# Redesigning a minibinder against a Denitrovibrio response regulator receiver

The binder covers a patch of a Denitrovibrio response regulator receiver protein formed mainly by one helix, the loop leading into it and a neighbouring proline-rich loop. Exposed hydrophobic side chains lie at the centre, with several lysines around the rim. The binder is a helical miniprotein of 68 residues. All structures and binding effects described here come from prediction, not measurement.

Target sequence: MKILIADDSAIARKFLIKSLPQDIDLEVRECVNGKECVDIYPEFKPDLLFLDLTMPVMDGIEALEIIRKADPDAIVYVLTADIQKTTHKKVIELGAYKFIKKPPQKETIGDAVRELAEFLSR

Starting binder: QHHRNERAAEEYLERLSPEQIRALKQALAREGLPSREWFDYVIGMMAEDGDPDLLDEVLEMADEERRQ

A model of the two together, with the target as the first chain:
């Protein structure tokens, strides 16, 4: 399973990676802003994108719009500290599959990735 | 279990010097993560991981980001 992680915080990315299931074969790439995310996405062709909303250069809302427009099958799990209902609604309307509050609990990340791995094996 | 995770985090935190705690808080603040939720999260993750070098790795990551 190929996972792309977009977050401008090195600490946030490190601990998200440590939350990933260790019994699944994963290829992980990282990017630090929405522009890198949009550029890497079509080259890497991830099965899953973890996308932070608050990033420099290009934020996660804009990156989500671009990626989902170009790839209607894109599976995006949004990670954000912004828990406002308006942000949640907009992200879901743009096509995100999950909305996860930061900092994410290890069990939440593990369950979400295992659920996707099971779905993809069908 | 919630009880076991809380105890491990408390024991890990008790082993840290005041200087290490301060350095971690500063590293988190530099990355835009100054909340108590982020501090508790990182402490809990490091306590569960058990790697004695992990704190130094996290502090080095924050310094590396600052140089760029």
């Amino acid at each position: 399973m190929k996972i792309l992680i977009a977050d401008d915080s090195a600490i946030a990315r490190k601990f998200l990676i440590k939350s990933l299931p260790q019994d699944i074969d994963l290829e992980v790439r990282e990017c630090v802003n929405g522009k890198e995310c949009v550029d890497i996405y079509p080259e890497f062709k991830p099965d899953l994108l973890f996308l932070d909303l608050t990033m420099p250069v290009m934020d996660g809302i804009e990156a989500l719009e671009i990626i989902r427009k170009a790839d209607p099958d894109a599976i995006v799990y949004v990670l954000t500290a912004d828990i406002q209902k308006t942000t949640h609604k907009k992200v879901i309307e743009l096509g995100a599959y999950k909305f996860i509050k930061k900092p994410p609990q290890k069990e939440t990340i593990g369950d979400a990735v295992r659920e996707l791995a099971e779905f993809l094996s069908r | 279990q919630h009880h076991r995770n809380e105890r491990a985090a408390e024991e890990y935190l008790e082993r840290l010097s005041p200087e290490q705690i301060r350095a971690l808080k500063q590293a988190l603040a530099r990355e835009g993560l100054p909340s108590r939720e982020w501090f508790d999260y990182v402490i809990g993750m490091m306590a569960e991981d058990g790697d004695p070098d992990l704190l130094d790795e996290v502090l080095e990551m924050a310094d590396e980001e600052r140089r760029q």

Substitutions always refer to the binder. Each variant is built on the best design so far and compared with it.

## 1. M45R

M45, in binder helix 3, packs against the target's F15, K18 and K106. Think of M45R as roughly neutral for predicted binding, so it is not kept. Arginine gains hydrogen bonds to the target's S19 and F15 backbone, but loses the K18 contact and brings positive charge near K106. These effects may cancel.

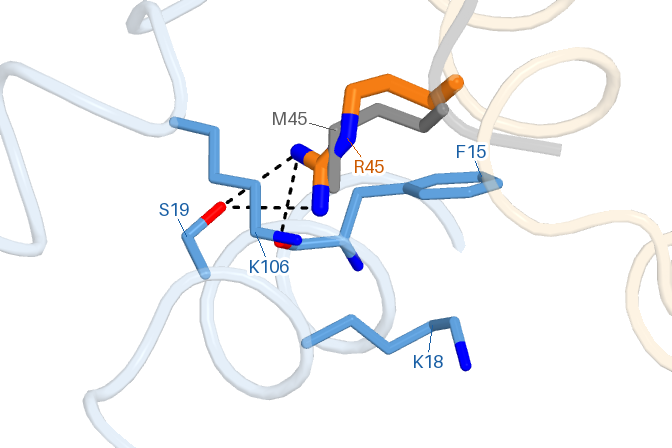
M45R beside target F15, K18, S19 and K106, with the old side chain gray, the new one orange and target residues blue. In every panel, a dashed line is a polar contact in that particular model; some don't hold up in repeat predictions, and the text doesn't count them.

## 2. L54F

L54, in helix 4, rests against the target's K14 and K18. Predicted affinity after L54F stands below that of the best design so far. Phenylalanine keeps both contacts and also reaches target F15, so the contacts do not readily explain the loss. The rigid ring may fit less comfortably than leucine.

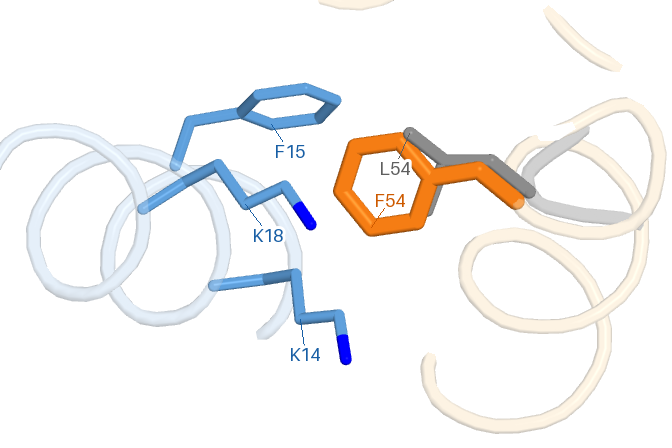
L54F with target K14, F15 and K18.

## 3. L33N, M45E and M61V

Loop residue L33 touches target I11, M45 lies on F15, K18 and K106, and M61 in helix 4 covers A10 and K14. If these substitutions were made, binding would probably be severely compromised. No reliable bound arrangement emerges. Each reduces hydrophobic surface, but their effects cannot be separated.

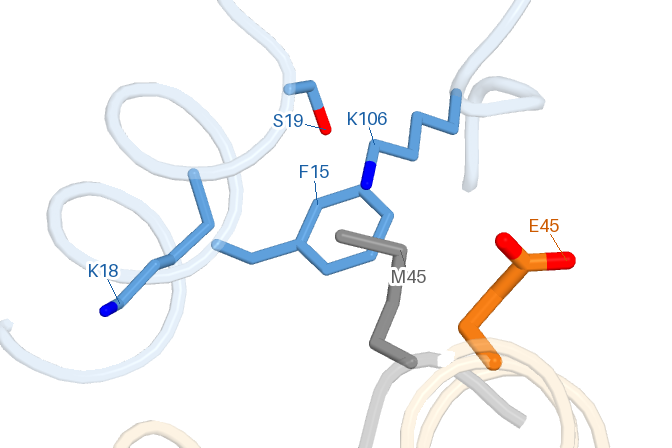
M45E with target F15, K18, S19 and K106.

## 4. E31V, Y41H and E65P

E31, in helix 2, hydrogen-bonds to target S9 and the backbone of A10 and I11. Y41, in helix 3, packs on F15, P103 and P104, while E65, in helix 4, touches A10 and pairs with R13. Think of this combination as a predicted downgrade. Valine retains only I11, histidine only P103, and proline no lasting contact. Lost hydrogen bonds, reduced packing and a proline-disturbed helix could all contribute.

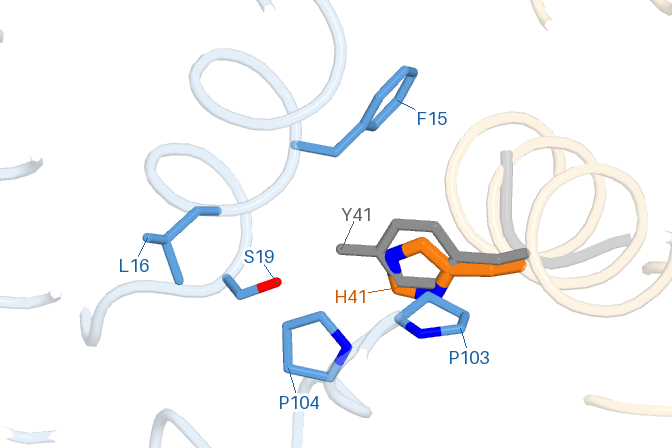
Y41H with target F15, L16, S19, P103 and P104.

## 5. L28V and L54F

L28, in helix 2, packs on target I11, and L54 on K14 and K18. Computed affinity after both substitutions stands far below that of the best design so far, and the binder cannot be placed with confidence. L54F alone was less damaging, suggesting that shortening L28 adds to the harm, perhaps by uncovering I11.

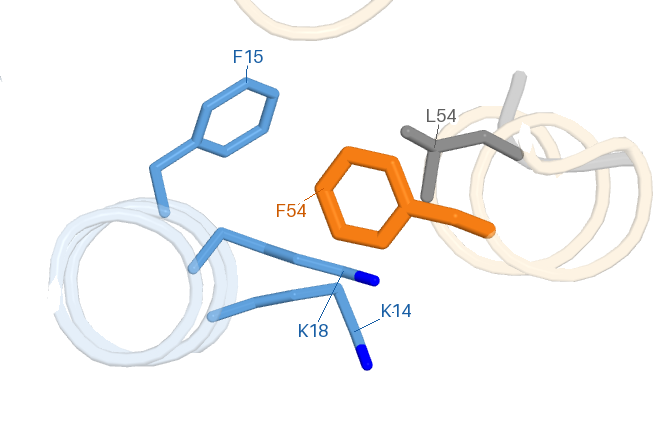
L54F with target K14, F15 and K18.

## 6. D63E

D63, in helix 4, has no lasting contact with the target. If D63E were made, binding would probably improve, and this variant becomes the best design so far.

The glutamate makes no steady contact either, but its surroundings shift. Binder A62 meets target I11 and E65 hydrogen-bonds to the A10 backbone, while L33 leaves I11 and both L54 and V58 lose packing on K14. Glutamate favors helices more than aspartate does, so the benefit may be indirect.

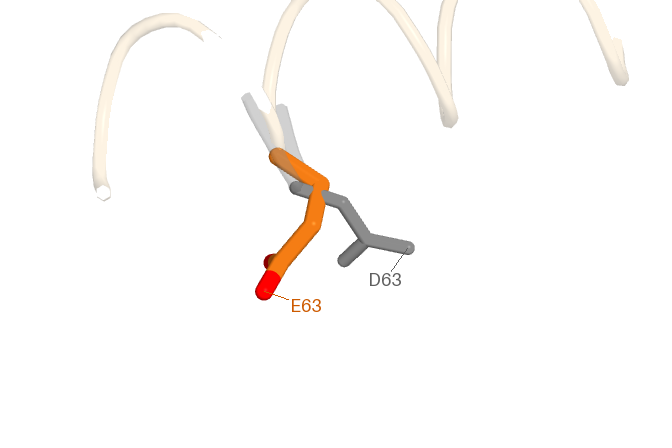
D63E, with no target residue close enough to be drawn.

## 7. E31L

E31 hydrogen-bonds to the target's S9 and the backbone of A10 and I11. Think of E31L as a major downgrade to predicted binding. The model finds no convincing complex. Backbone NH groups in a helix's first turn lack partners within that helix, and a carboxylate can cap them. Leucine cannot, which probably explains the loss.

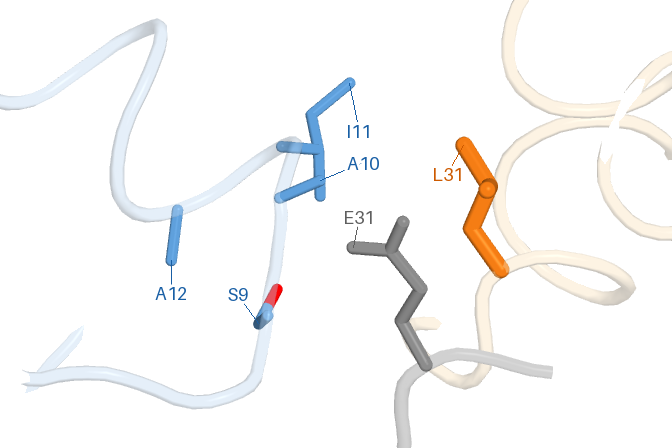
E31L with target S9, A10, I11 and A12.

## 8. E31K, Y41G and E57M

E31 caps the target helix, Y41 covers F15, P103 and P104, and E57 in helix 4 forms a salt bridge with target K14. Expected affinity after these substitutions falls far below that of the best design so far. The binding mode is unresolved. Reversing the cap's charge, removing an aromatic ring and eliminating an ion pair are all plausible causes.

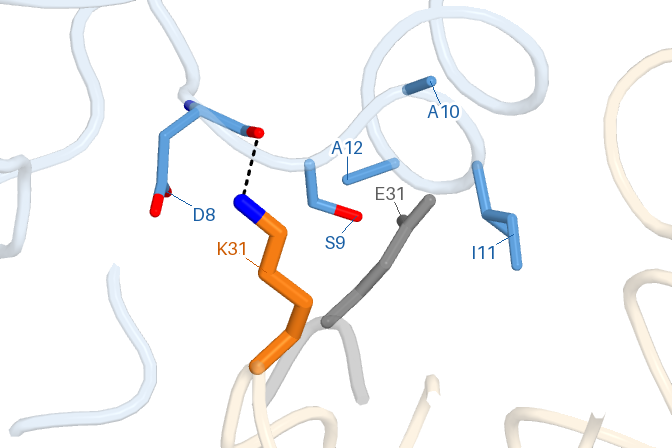
E31K with target D8, S9, A10, I11 and A12.

## 9. A8R and E65R

Binder A8, in helix 1, makes no steady target contact. E65 packs on target A10, hydrogen-bonds to its backbone and pairs with R13. If both substitutions were made, binding would probably be stronger, and both are carried forward.

R65 switches partners, forming a salt bridge and a backbone hydrogen bond with target D8. Binder Y41 gains a hydrogen bond to the P104 backbone, and L33 returns to I11. Binder R8 stays off the interface, making R65 the likelier contributor, although neither is tested alone.

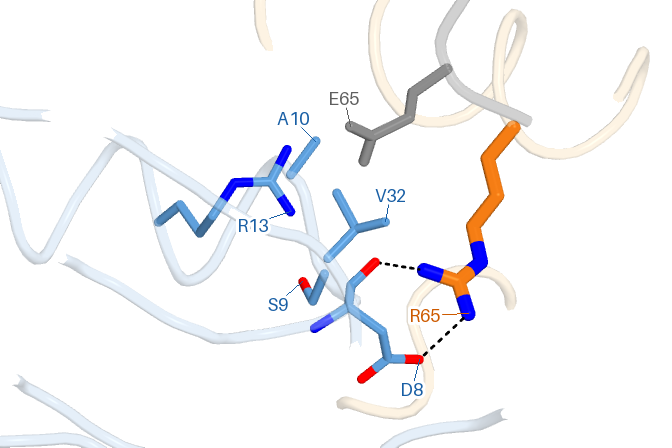
E65R with target D8, S9, A10, R13 and V32.

## 10. E31A and E37D

E31 supplies the helix cap, and E37 in helix 3 packs on target P103. Think of this pair as a large predicted setback. D37 keeps P103 and forms a salt bridge with target K101, but A31 only touches I11, and Y41 loses its hydrogen bond. The new ion pair apparently cannot make up for these losses.

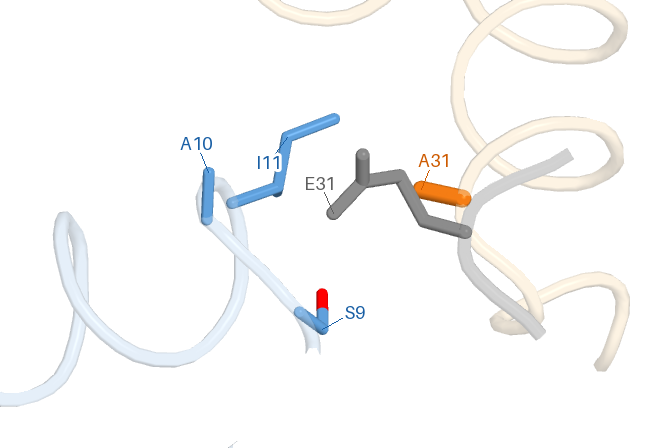
E31A with target S9, A10 and I11.

## 11. A27V and M61N

A27, in helix 2, grazes target I11, while M61 now covers A10, I11 and K14. Modelled affinity after these substitutions stands far below that of the best design so far. Valine packs on I11, but asparagine only brushes A10. Binder R65 also loses target D8, and Y41 its hydrogen bond. A short polar residue at 61 probably seats helix 4 poorly, though A27V may share responsibility.

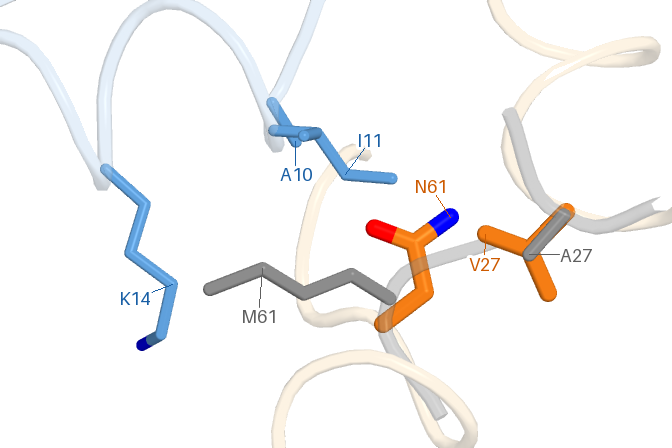
M61N and A27V with target A10, I11 and K14.

## 12. E31D

E31 hydrogen-bonds to target S9 and the backbone of A10 and I11. If E31D were made, binding would probably be about the same, so glutamate stays. Aspartate reproduces all of these bonds despite being one carbon shorter. Set against E31L, this suggests that the carboxylate matters more than side-chain length.

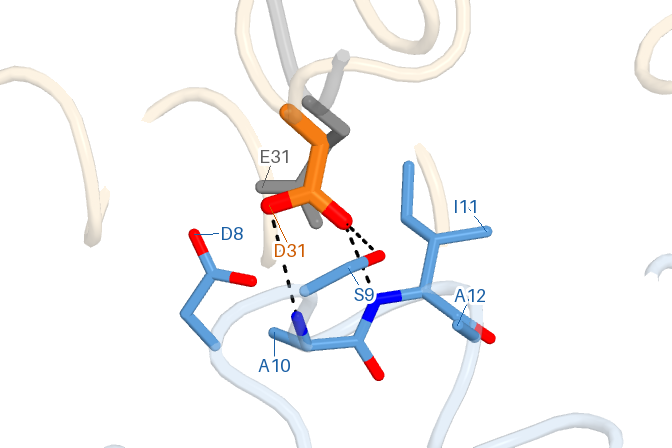
E31D with target D8, S9, A10, I11 and A12.

## 13. E31L, M46I and M61D

E31 caps the target helix, M46 in helix 3 touches F15, and M61 covers A10, I11 and K14. Think of this trio as a severe downgrade to computed binding. L31 and I46 make no lasting contact, D61 keeps only I11, and binder L28 and L33 both leave I11. E31L was very damaging alone, so the cost of the other two is unclear.

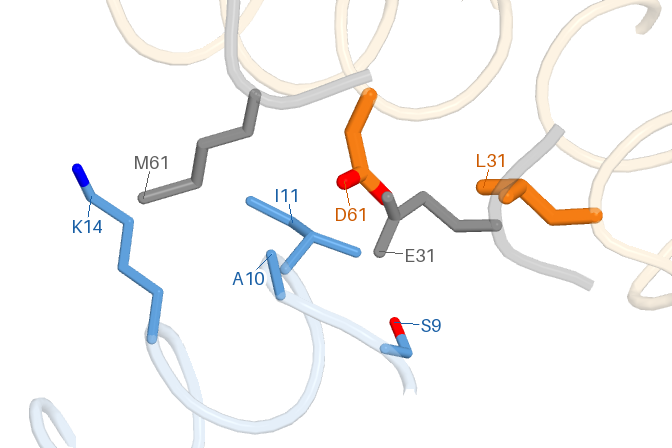
M61D and E31L with target S9, A10, I11 and K14.

## 14. Y41D

Y41 packs on the target's F15, P103 and P104 and hydrogen-bonds to the P104 backbone. Predicted affinity after Y41D stands far below that of the best design so far. No dependable binding geometry remains. Tyrosine spans the target's helix and proline loop, whereas a small, charged aspartate would probably leave those nonpolar surfaces uncovered.

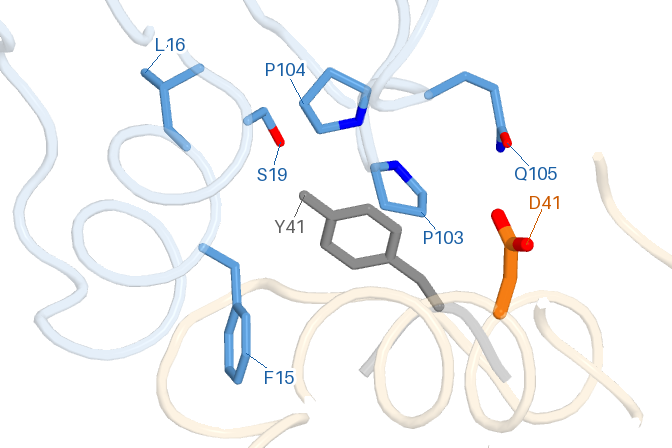
Y41D, laid onto the earlier design's pose, with target F15, L16, S19, P103, P104 and Q105.

## 15. M45R and R66A

M45 contacts target F15, K18 and K106, while R66 in helix 4 has no steady partner on the target. If both substitutions were made, binding would probably change little, and neither is kept. R45 again trades K18 packing for hydrogen bonds to S19 and the F15 backbone, with like charge near K106. A66 stays off the interface, consistent with a tolerant position.

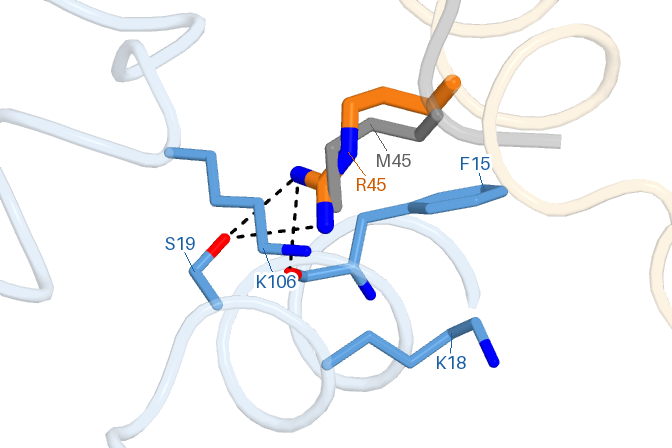
M45R with target F15, K18, S19 and K106.

## 16. E37I and R65N

E37 packs on target P103, and R65 engages target D8. Think of these substitutions as a steep predicted downgrade. Isoleucine keeps P103, but asparagine loses D8. Binder E31 also gives up its backbone hydrogen bonds and sits near target D7 and K102. The binder appears to slip from its capping position, though neither substitution can be singled out.

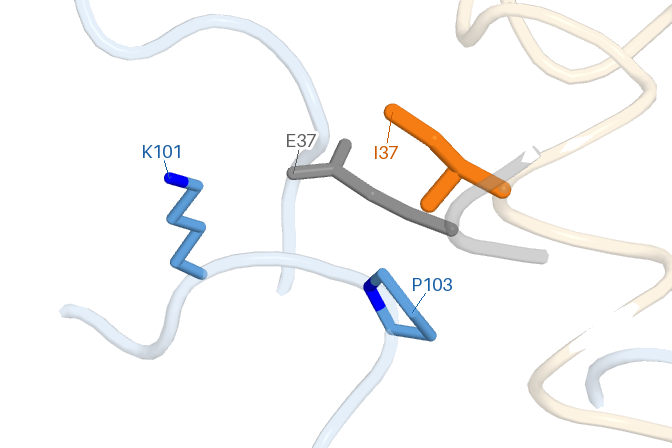
E37I with target K101 and P103.

## 17. M45R, M61L and A62G

M45 lies on target F15, K18 and K106, M61 covers A10, I11 and K14, and A62 in helix 4 skims I11. Predicted affinity after these substitutions stands above that of the best design so far, and all three are kept.

R45 hydrogen-bonds to S19 and the F15 backbone, and now to the K18 backbone too. L61 preserves all of methionine's contacts, G62 has no steady contact, and binder E31 regains packing on A10. M45R was neutral earlier, so the gain may come from a better fit of helix 4 or from the combination.

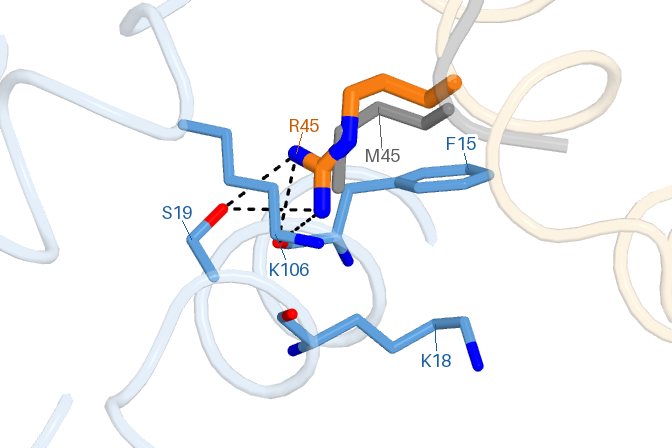
M45R with target F15, K18, S19 and K106.

## The final design

Variant 17 is the best overall, carrying A8R, M45R, M61L, A62G, D63E and E65R. It is predicted to bind far better than the starting design, with a confidently modelled interface.

Final binder: QHHRNERRAEEYLERLSPEQIRALKQALAREGLPSREWFDYVIGRMAEDGDPDLLDEVLELGEERRRQ

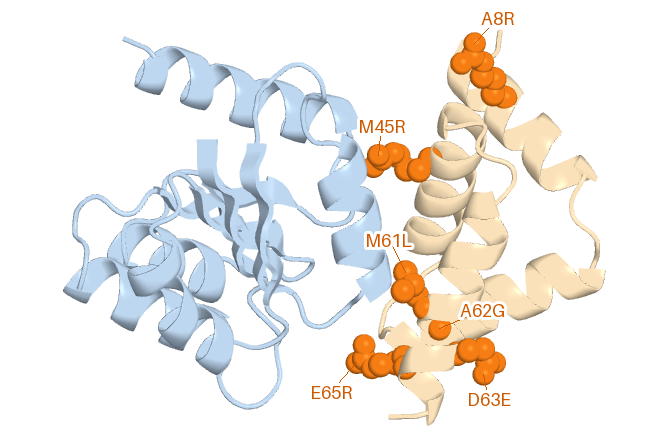
The final complex, with the target pale blue, the binder pale orange and side chains that differ from the start as orange spheres.

## What this target wants from a binder

The predictions most clearly favor a carboxylate at binder position 31, capping the target helix at S9, A10 and I11, and tyrosine at 41, spanning target F15, P103 and P104. Around these, they favor hydrophobic cover for target I11 and F15, supplied by binder L28, L33, V42, M46, V58 and leucine or methionine at 61.

At the rim, the favored design places arginine at 65 against target D8, and acidic residues at 37, 49 and 57 against K101, K18 and K14. Position 45 accepts methionine or arginine, and glutamate is preferred to aspartate at 63, away from the interface.

The predictions argue against losing the acid at 31, shrinking Y41 or placing phenylalanine at 54. Less certainly, because these substitutions came with others, they disfavor short or polar residues at 61, a shorter side chain at 28, and proline or asparagine at 65.